Substitutions in a minibinder against a Burkholderia peptidase C39-like protein

The target is a peptidase C39-like domain-containing protein from Burkholderia.

Target sequence: MVDVRLNVGLVDQSGVKMTKSGSKEVKNACWYAAACMVSYYFRPGPRRGIPKLWQADRGLPEARILELCAAEGLVPLDQPDKITPEWLAAVLTDSGPIWAAGHFLDEPGHVIVITGIQHSVVHYNDPEGPPARTMLLGTLDSGRWKPDGLLVKDPSRY

Starting minibinder: MTPKESALLDLRILAALNLDFYVEANRNSDPEETARKRAEWKKRFDKAISDFAQGKISLAEAERQATEVVISVNRAA

Here is the predicted structure of the unmutated complex.
Amino acid sequence: MVDVRLNVGLVDQSGVKMTKSGSKEVKNACWYAAACMVSYYFRPGPRRGIPKLWQADRGLPEARILELCAAEGLVPLDQPDKITPEWLAAVLTDSGPIWAAGHFLDEPGHVIVITGIQHSVVHYNDPEGPPARTMLLGTLDSGRWKPDGLLVKDPSRY
Amino acid sequence: MTPKESALLDLRILAALNLDFYVEANRNSDPEETARKRAEWKKRFDKAISDFAQGKISLAEAERQATEVVISVNRAA
Repeated sequence: MVDVRLNVGLVDQSGVKMTKSGSKEVKNACWYAAACMVSYYFRPGPRRGIPKLWQADRGLPEARILELCAAEGLVPLDQPDKITPEWLAAVLTDSGPIWAAGHFLDEPGHVIVITGIQHSVVHYNDPEGPPARTMLLGTLDSGRWKPDGLLVKDPSRY
Repeated sequence: MTPKESALLDLRILAALNLDFYVEANRNSDPEETARKRAEWKKRFDKAISDFAQGKISLAEAERQATEVVISVNRAA
């Protein structure tokens, strides 16, 4: 039975942008908040960190995930056809928390941060909160985007 | 361990974690009322797991039912 848990501080997406338009713009910042959570796990710092890709009122389109990789020093995982607990545990151990885009929480384009695996129960942070959420591995496996939906920090670019 | 036994273990782990989440989210509330509500949630989760074990609901549906407490806590007042 695998059991890997990383201590990843929550970055709340509601705190990552300010606009006159109100709360609707914050729901599209999940990709940014998640990138911050991954980066801050390795090097604590300010919560603001991707100005070139940041656009108020807009999410990150799937086609632009590789631009995020270049900007934040992230690298896409080579995703298996089926995610196993052992593969996920190895990635978390070797590479740290995982930025994960997909159909999660009834949202077709949501981003979470995978922080752990216990047997086949996945631990994650949702940028909308609260921290320390869980889902079954099958739910992650069916919801994740391919081929570029799972990102980790490039170890050469802390 | 069979696939069904593995899925039952996962549901029990997930349900236990969600009950712990409920207690922590209500740490500043009346502890007796929190304990009573936790027991009510546990009964619902035990039923969902039993229904899955008997083939009455899918694994995904059992997961959804065992996660309902997190949704209820996360909602604004």

Nothing here is measured in the lab: the structures and the effects on binding are all computational predictions.

1. The first mutant is L9→G + D10→E + L59→M. In binder helix 1, L9 rests against target H119, while D10 hydrogen-bonds to H119 and the S120 backbone and contacts V121. L59, in helix 3, meets target L136. The combination is expected to reduce affinity sharply, and no reliable complex emerges. Glycine may weaken the helix and glutamate may overshoot aspartate's partners, but these effects cannot be separated. The starting design remains the current lead.

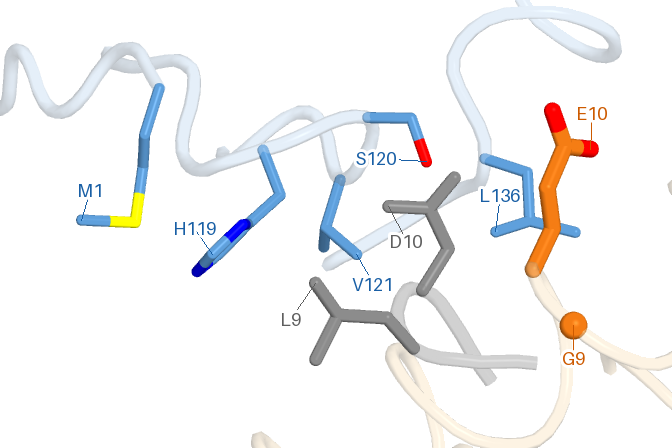
D10→E and L9→G near target H119, S120 and V121, with old side chains in gray, new ones in orange and target residues in blue. These views use one predicted model apiece and draw its polar contacts as dashes; the discussion ignores those that don't recur across predictions.

2. Next comes K4→M + A16→E + F21→Y, all in helix 1. K4 and A16 have no stable partner on the target, and F21 lies against target P130. This mutant is expected to enhance affinity and becomes the current lead. Y21 keeps the ring-on-proline contact, while M4 and E16 stay out of the interface. The contacts do not explain the gain or single out a substitution.

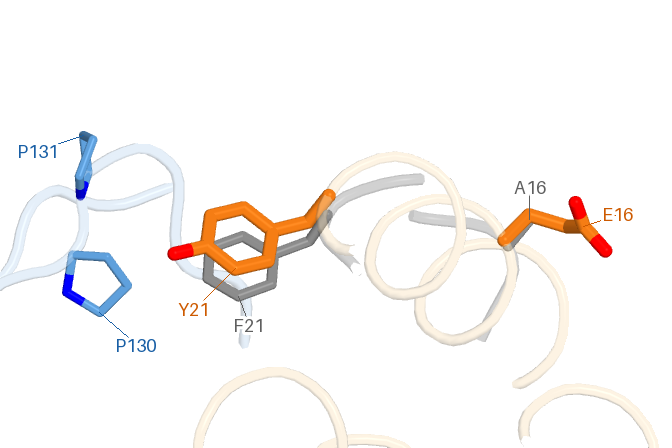
F21→Y and A16→E, shown with target P130 and P131.

3. S6→A + L14→M + E63→Q changes helices 1 and 3. S6 grazes target H119, and L14 nestles among V121, T134, M135 and L136. E63 lies against L136 and hydrogen-bonds to its backbone and to T139. A large reduction in affinity is expected, with no dependable binding mode. Flexible methionine may fill the hydrophobic patch less well than leucine, though the lost hydroxyl or charge could also matter.

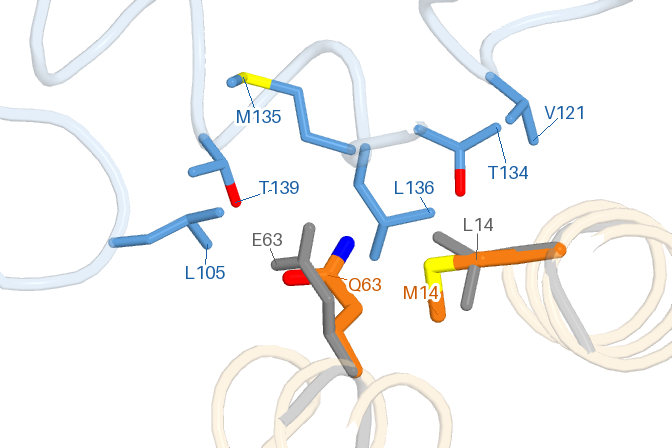
L14→M and E63→Q laid onto the earlier pose, near target V121, T134, M135, L136 and T139.

4. In D10→E + L17→T + E63→K, D10 starts at the target's H119–S120 loop, L17 in helix 1 covers H123 and T134, and E63 engages L136 and T139. These substitutions are expected to reduce affinity. The binder shifts: E10 moves onto V121, M135 and L136 and hydrogen-bonds to T134, T17 meets H123 and A132, and K63 only skims T134. Binder L14 loses V121, M135 and L136, so a carboxylate now occupies much of leucine's hydrophobic site, probably a poor trade.

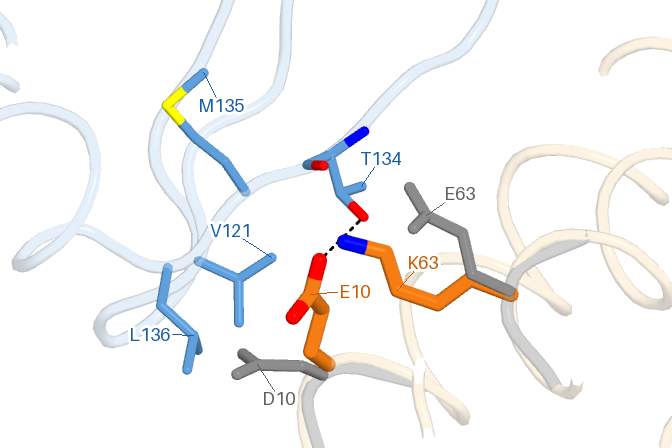
D10→E and E63→K near target V121, T134, M135 and L136, with the old binder laid onto the new pose.

5. M1→R replaces the binder's first residue, which sits outside the helices and only brushes target H119. The substitution is expected to enhance affinity, making this the current lead. R1 is just as peripheral, but distant contacts change. Binder Y21 gains target R133, I71 gains L105, and R75 forms a salt bridge with D106. Meanwhile D10 leaves V121, L59 leaves L136, and E63 loses its bond to the L136 backbone. The benefit seems indirect, and how arginine causes it is unclear.

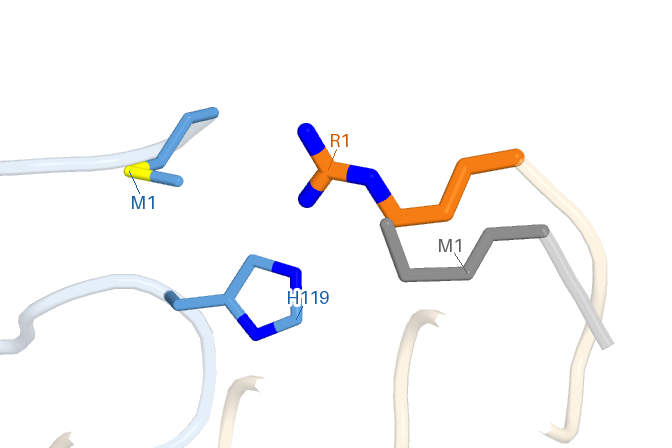
Binder M1→R beside the target's own M1 and H119.

6. Y21→F removes the hydroxyl from a ring that lies across target P130, A132 and R133 and hydrogen-bonds to R133. Affinity is expected to fall steeply. The binder moves, leaving F21 on P131 and A132. Its L59 and E63 recover earlier contacts around L136, but the I71–L105 contact and the R75–D106 salt bridge disappear. In this particular sequence, the hydroxyl may help hold the binder in position, so the current lead keeps Y21.

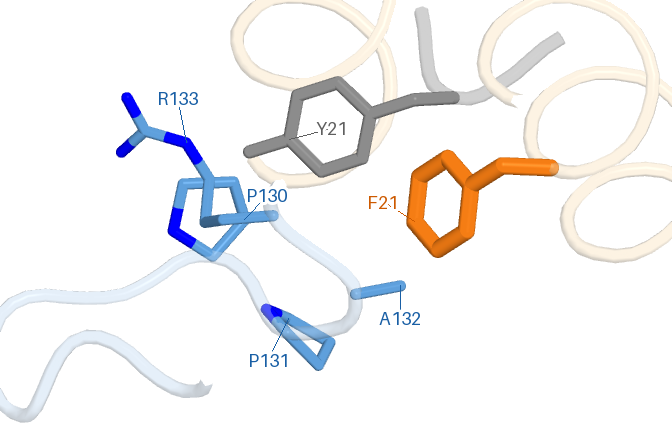
Y21→F against target P130, P131, A132 and R133.

7. The mutant D10→N + L17→F + I71→L alters D10's hydrogen bonding at target H119 and S120, L17's seat on H123 and T134, and I71's contact from helix 3 with L105 and D106. It is expected to reduce affinity greatly, and the model cannot place it with confidence. The substitutions look conservative, yet they remove a charge, add bulk and move a branch point, any of which might spoil a close fit.

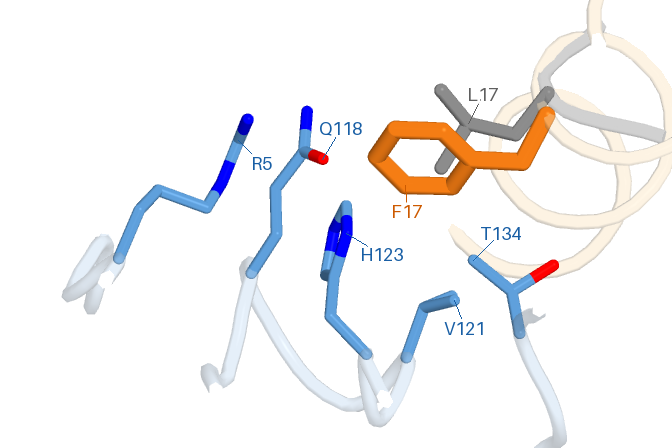
L17→F laid onto the earlier pose, near target Q118, V121, H123 and T134.

8. L14→R + N18→K + I71→L puts positive charges on helix 1, where L14 sits among target V121, T134, M135 and L136 and N18 hydrogen-bonds to T134. I71 again starts against L105 and D106. The expected result is much lower affinity, without a credible docked structure. Burying arginine in a largely nonpolar patch is a plausible cause, although it is not tested alone.

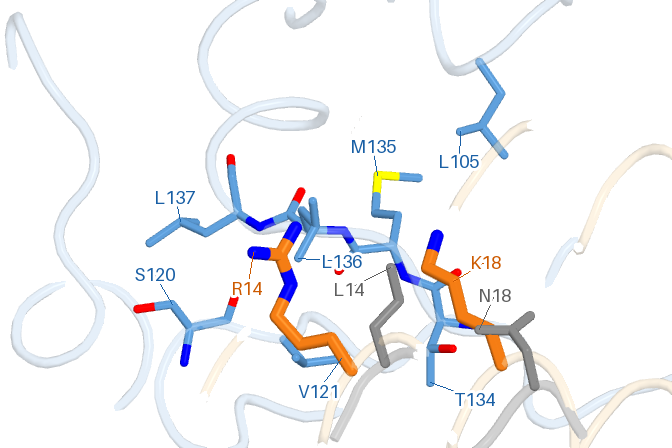
L14→R and N18→K laid onto the earlier pose, around target V121, T134, M135 and L136.

9. T67→D changes a helix 3 residue in only glancing contact with target L105, L136 and T139. Affinity is expected to stay about the same. D67 settles against L105 and hydrogen-bonds to T139, but the cost of stripping water from a carboxylate may cancel that benefit. The current lead retains T67.

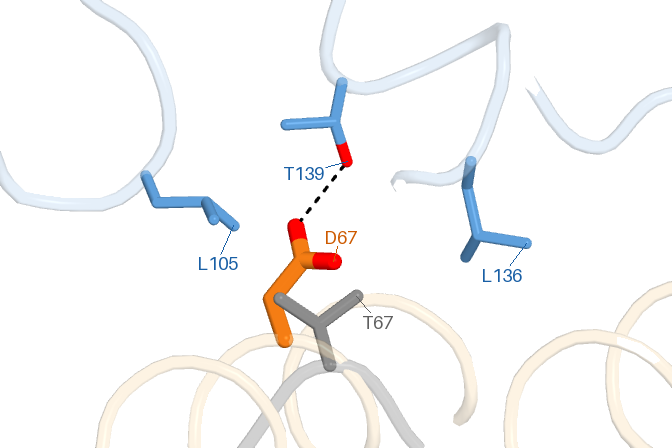
T67→D among target L105, L136 and T139.

10. With I71→Y, a large aromatic replaces the branched side chain resting on target L105 and D106. This is expected to reduce affinity substantially. Y71 still reaches L105 but not D106, and the binder also loses its R75–D106 salt bridge and its I13–Q118 and Y21–R133 contacts. The ring is probably too bulky here, disturbing the fit as far away as helix 1.

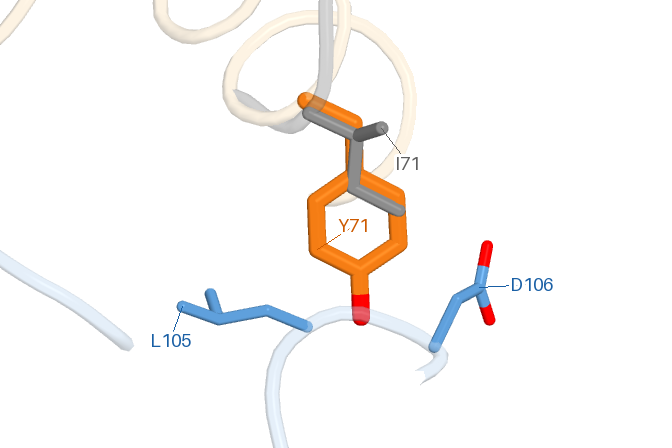
I71→Y next to target L105 and D106.

11. L9→N + T67→V + R75→K involves L9, which leans on target M1 and H119; T67, at the fringe of L105, L136 and T139; and R75, the helix 3 partner of D106. A severe loss of affinity is expected, and no convincing complex forms in the model. Asparagine gives up nonpolar surface, valine lacks a hydroxyl, and lysine has less reach than arginine. Their individual contributions are unknown.

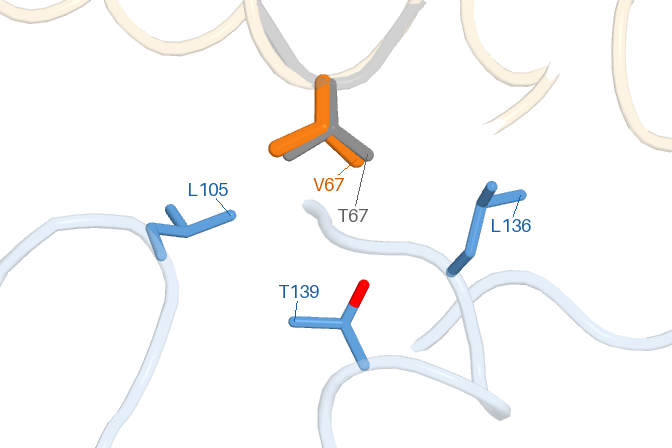
T67→V laid onto the earlier pose, beside target L105, L136 and T139.

12. N74→K lengthens and charges a helix 3 residue that lies against target R133. It is expected to reduce affinity by a wide margin. K74 instead contacts P130 and forms a salt bridge with E128. Binder L59 and E63 regain contacts around L136, while Y21–R133, I71–L105 and R75–D106 are lost. Repulsion from R133 or attraction to E128 may pull helix 3 out of place, at a cost the new salt bridge cannot repay.

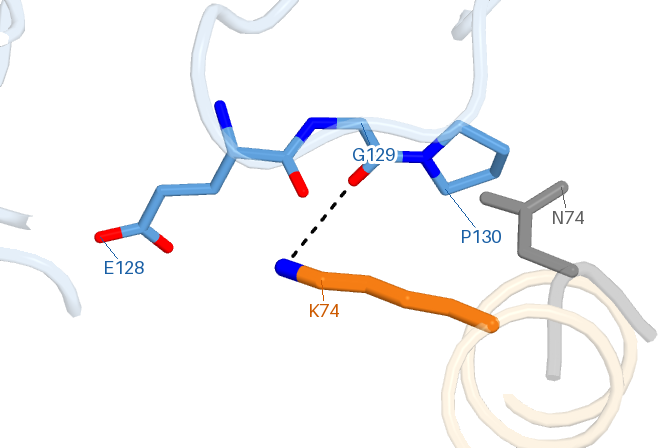
N74→K near target E128, G129 and P130, with the old binder laid onto the new pose.

13. E63→W puts the largest side chain where glutamate lies alongside target L136. Expected affinity drops drastically, and the binder has no well-defined placement. A neighboring leucine might seem to invite a hydrophobic partner, but the rigid indole may not fit, or glutamate's polarity may be needed.

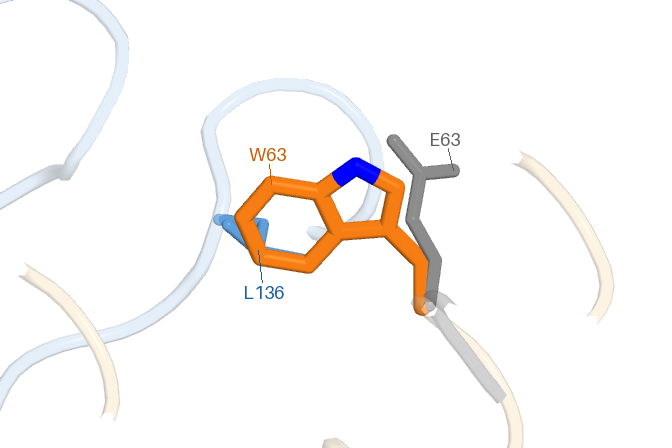
E63→W laid onto the earlier pose, next to target L136.

14. D10→S + I71→S + R75→K changes D10 at the target's H119–S120 loop, I71 on L105 and D106, and R75 in its salt bridge with D106. Together they are expected to reduce affinity. S10 preserves hydrogen bonding to H119 and the S120 backbone, though with less packing, while neither S71 nor K75 holds on to the target. The lost grip at the end of helix 3 is a likely contributor.

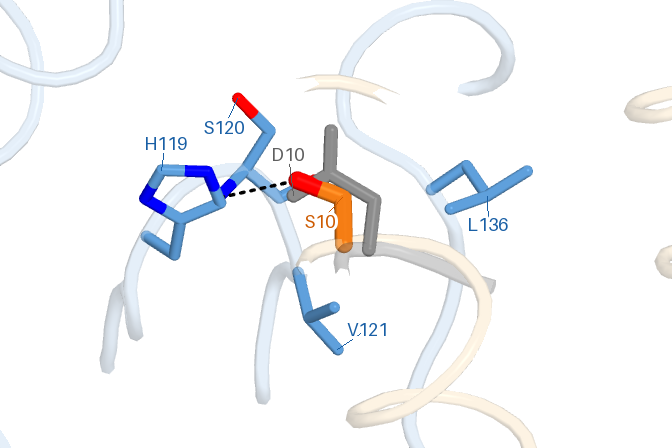
D10→S with target H119, S120, V121 and L136.

15. In S6→V + D10→E + E63→D, the original S6 lightly touches target H119, D10 bonds to H119 and S120, and E63 adjoins L136. This mutant is expected to reduce affinity heavily and yields no trustworthy pose. Both acidic residues keep their charge, which suggests that side-chain length matters, unless the branched valine in helix 1 is responsible.

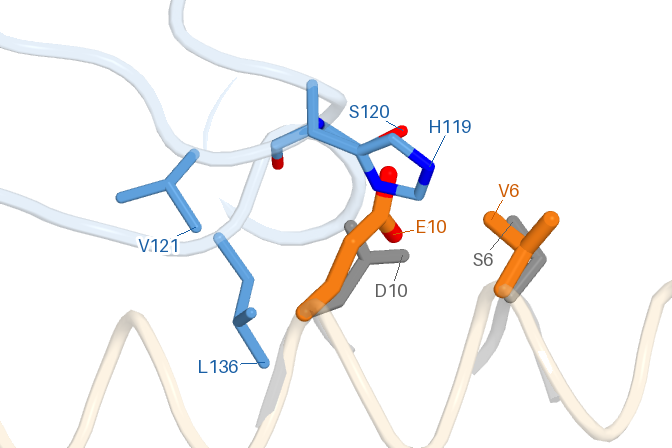
D10→E and S6→V laid onto the earlier pose, near target H119, S120 and V121.

16. L11→K + E63→A + N74→E combines L11, a helix 1 residue with no lasting target contact, with E63 at target L136 and N74 at R133. Far lower affinity is expected, and the docking is unresolved. E74 might look like a good partner for R133, but target D106 is also nearby. Truncating E63 or disturbing the binder's fold at L11 could equally explain the result.

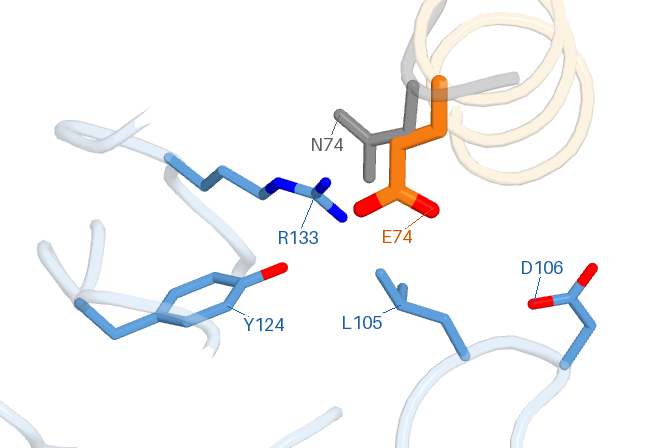
N74→E laid onto the earlier pose, among target L105, D106, Y124 and R133.

17. R1→A + Y21→F + K43→A changes R1, which just reaches target H119; Y21, which covers P130, A132 and R133 and hydrogen-bonds to R133; and K43, a helix 2 residue with no regular target contact. The combination is expected to enhance affinity and becomes the current lead. F21 covers the same residues without the hydrogen bond, binder V70 gains target L105, and neither alanine makes steady contact. Since Y21→F alone fares badly in mutant 6, one or both alanines appear to compensate, perhaps by removing positive charge or stabilizing the binder. The contacts do not settle this.

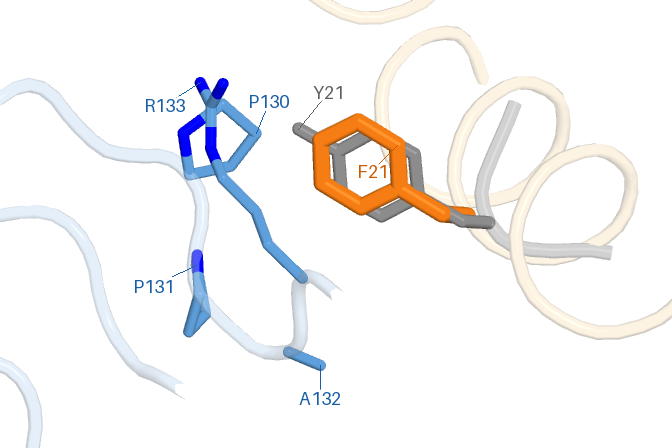
Y21→F alongside target P130, P131, A132 and R133.

Mutant 17 is the best design overall, with a confidently modelled interface and much higher expected affinity than the start. Its net substitutions are M1→A + K4→M + A16→E + K43→A, all at positions with no steady target contact.

Final minibinder: ATPMESALLDLRILAELNLDFYVEANRNSDPEETARKRAEWKARFDKAISDFAQGKISLAEAERQATEVVISVNRAA

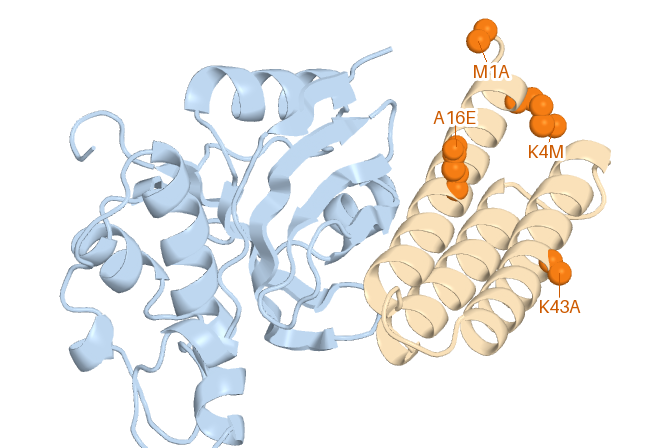
The whole final complex, with the target in pale blue, the binder in pale orange and side chains that differ from the start as orange spheres.

For this target, the predictions favor an aliphatic face on binder helix 1: L9 on target H119, I13 on Q118 and V121, L14 among V121, T134, M135 and L136, and L17 on T134. Short polar residues flank it, with S6 hydrogen-bonding to H119, D10 to H119 and the S120 backbone, and N18 to T134. Much of this rests on modelled contacts and combined substitutions, so individual requirements are tentative. Position 21 suits an aromatic ring over P130, A132 and R133, with the choice of F or Y depending on the rest of the sequence.

On helix 3, the predictions favor glutamate at 63 beside target L136, compact hydrophobic V70 and I71 against L105, and neutral N74 bonding to R133. Position 67 tolerates threonine or aspartate, and the R75–D106 salt bridge appears optional, as it is not among the final design's contacts. The clearest things to avoid are tryptophan at 63, tyrosine at 71 and lysine at 74, followed less certainly by glutamate at 10 and charge at 14. An added hydrogen bond or salt bridge counts for little here unless the surrounding fit is preserved.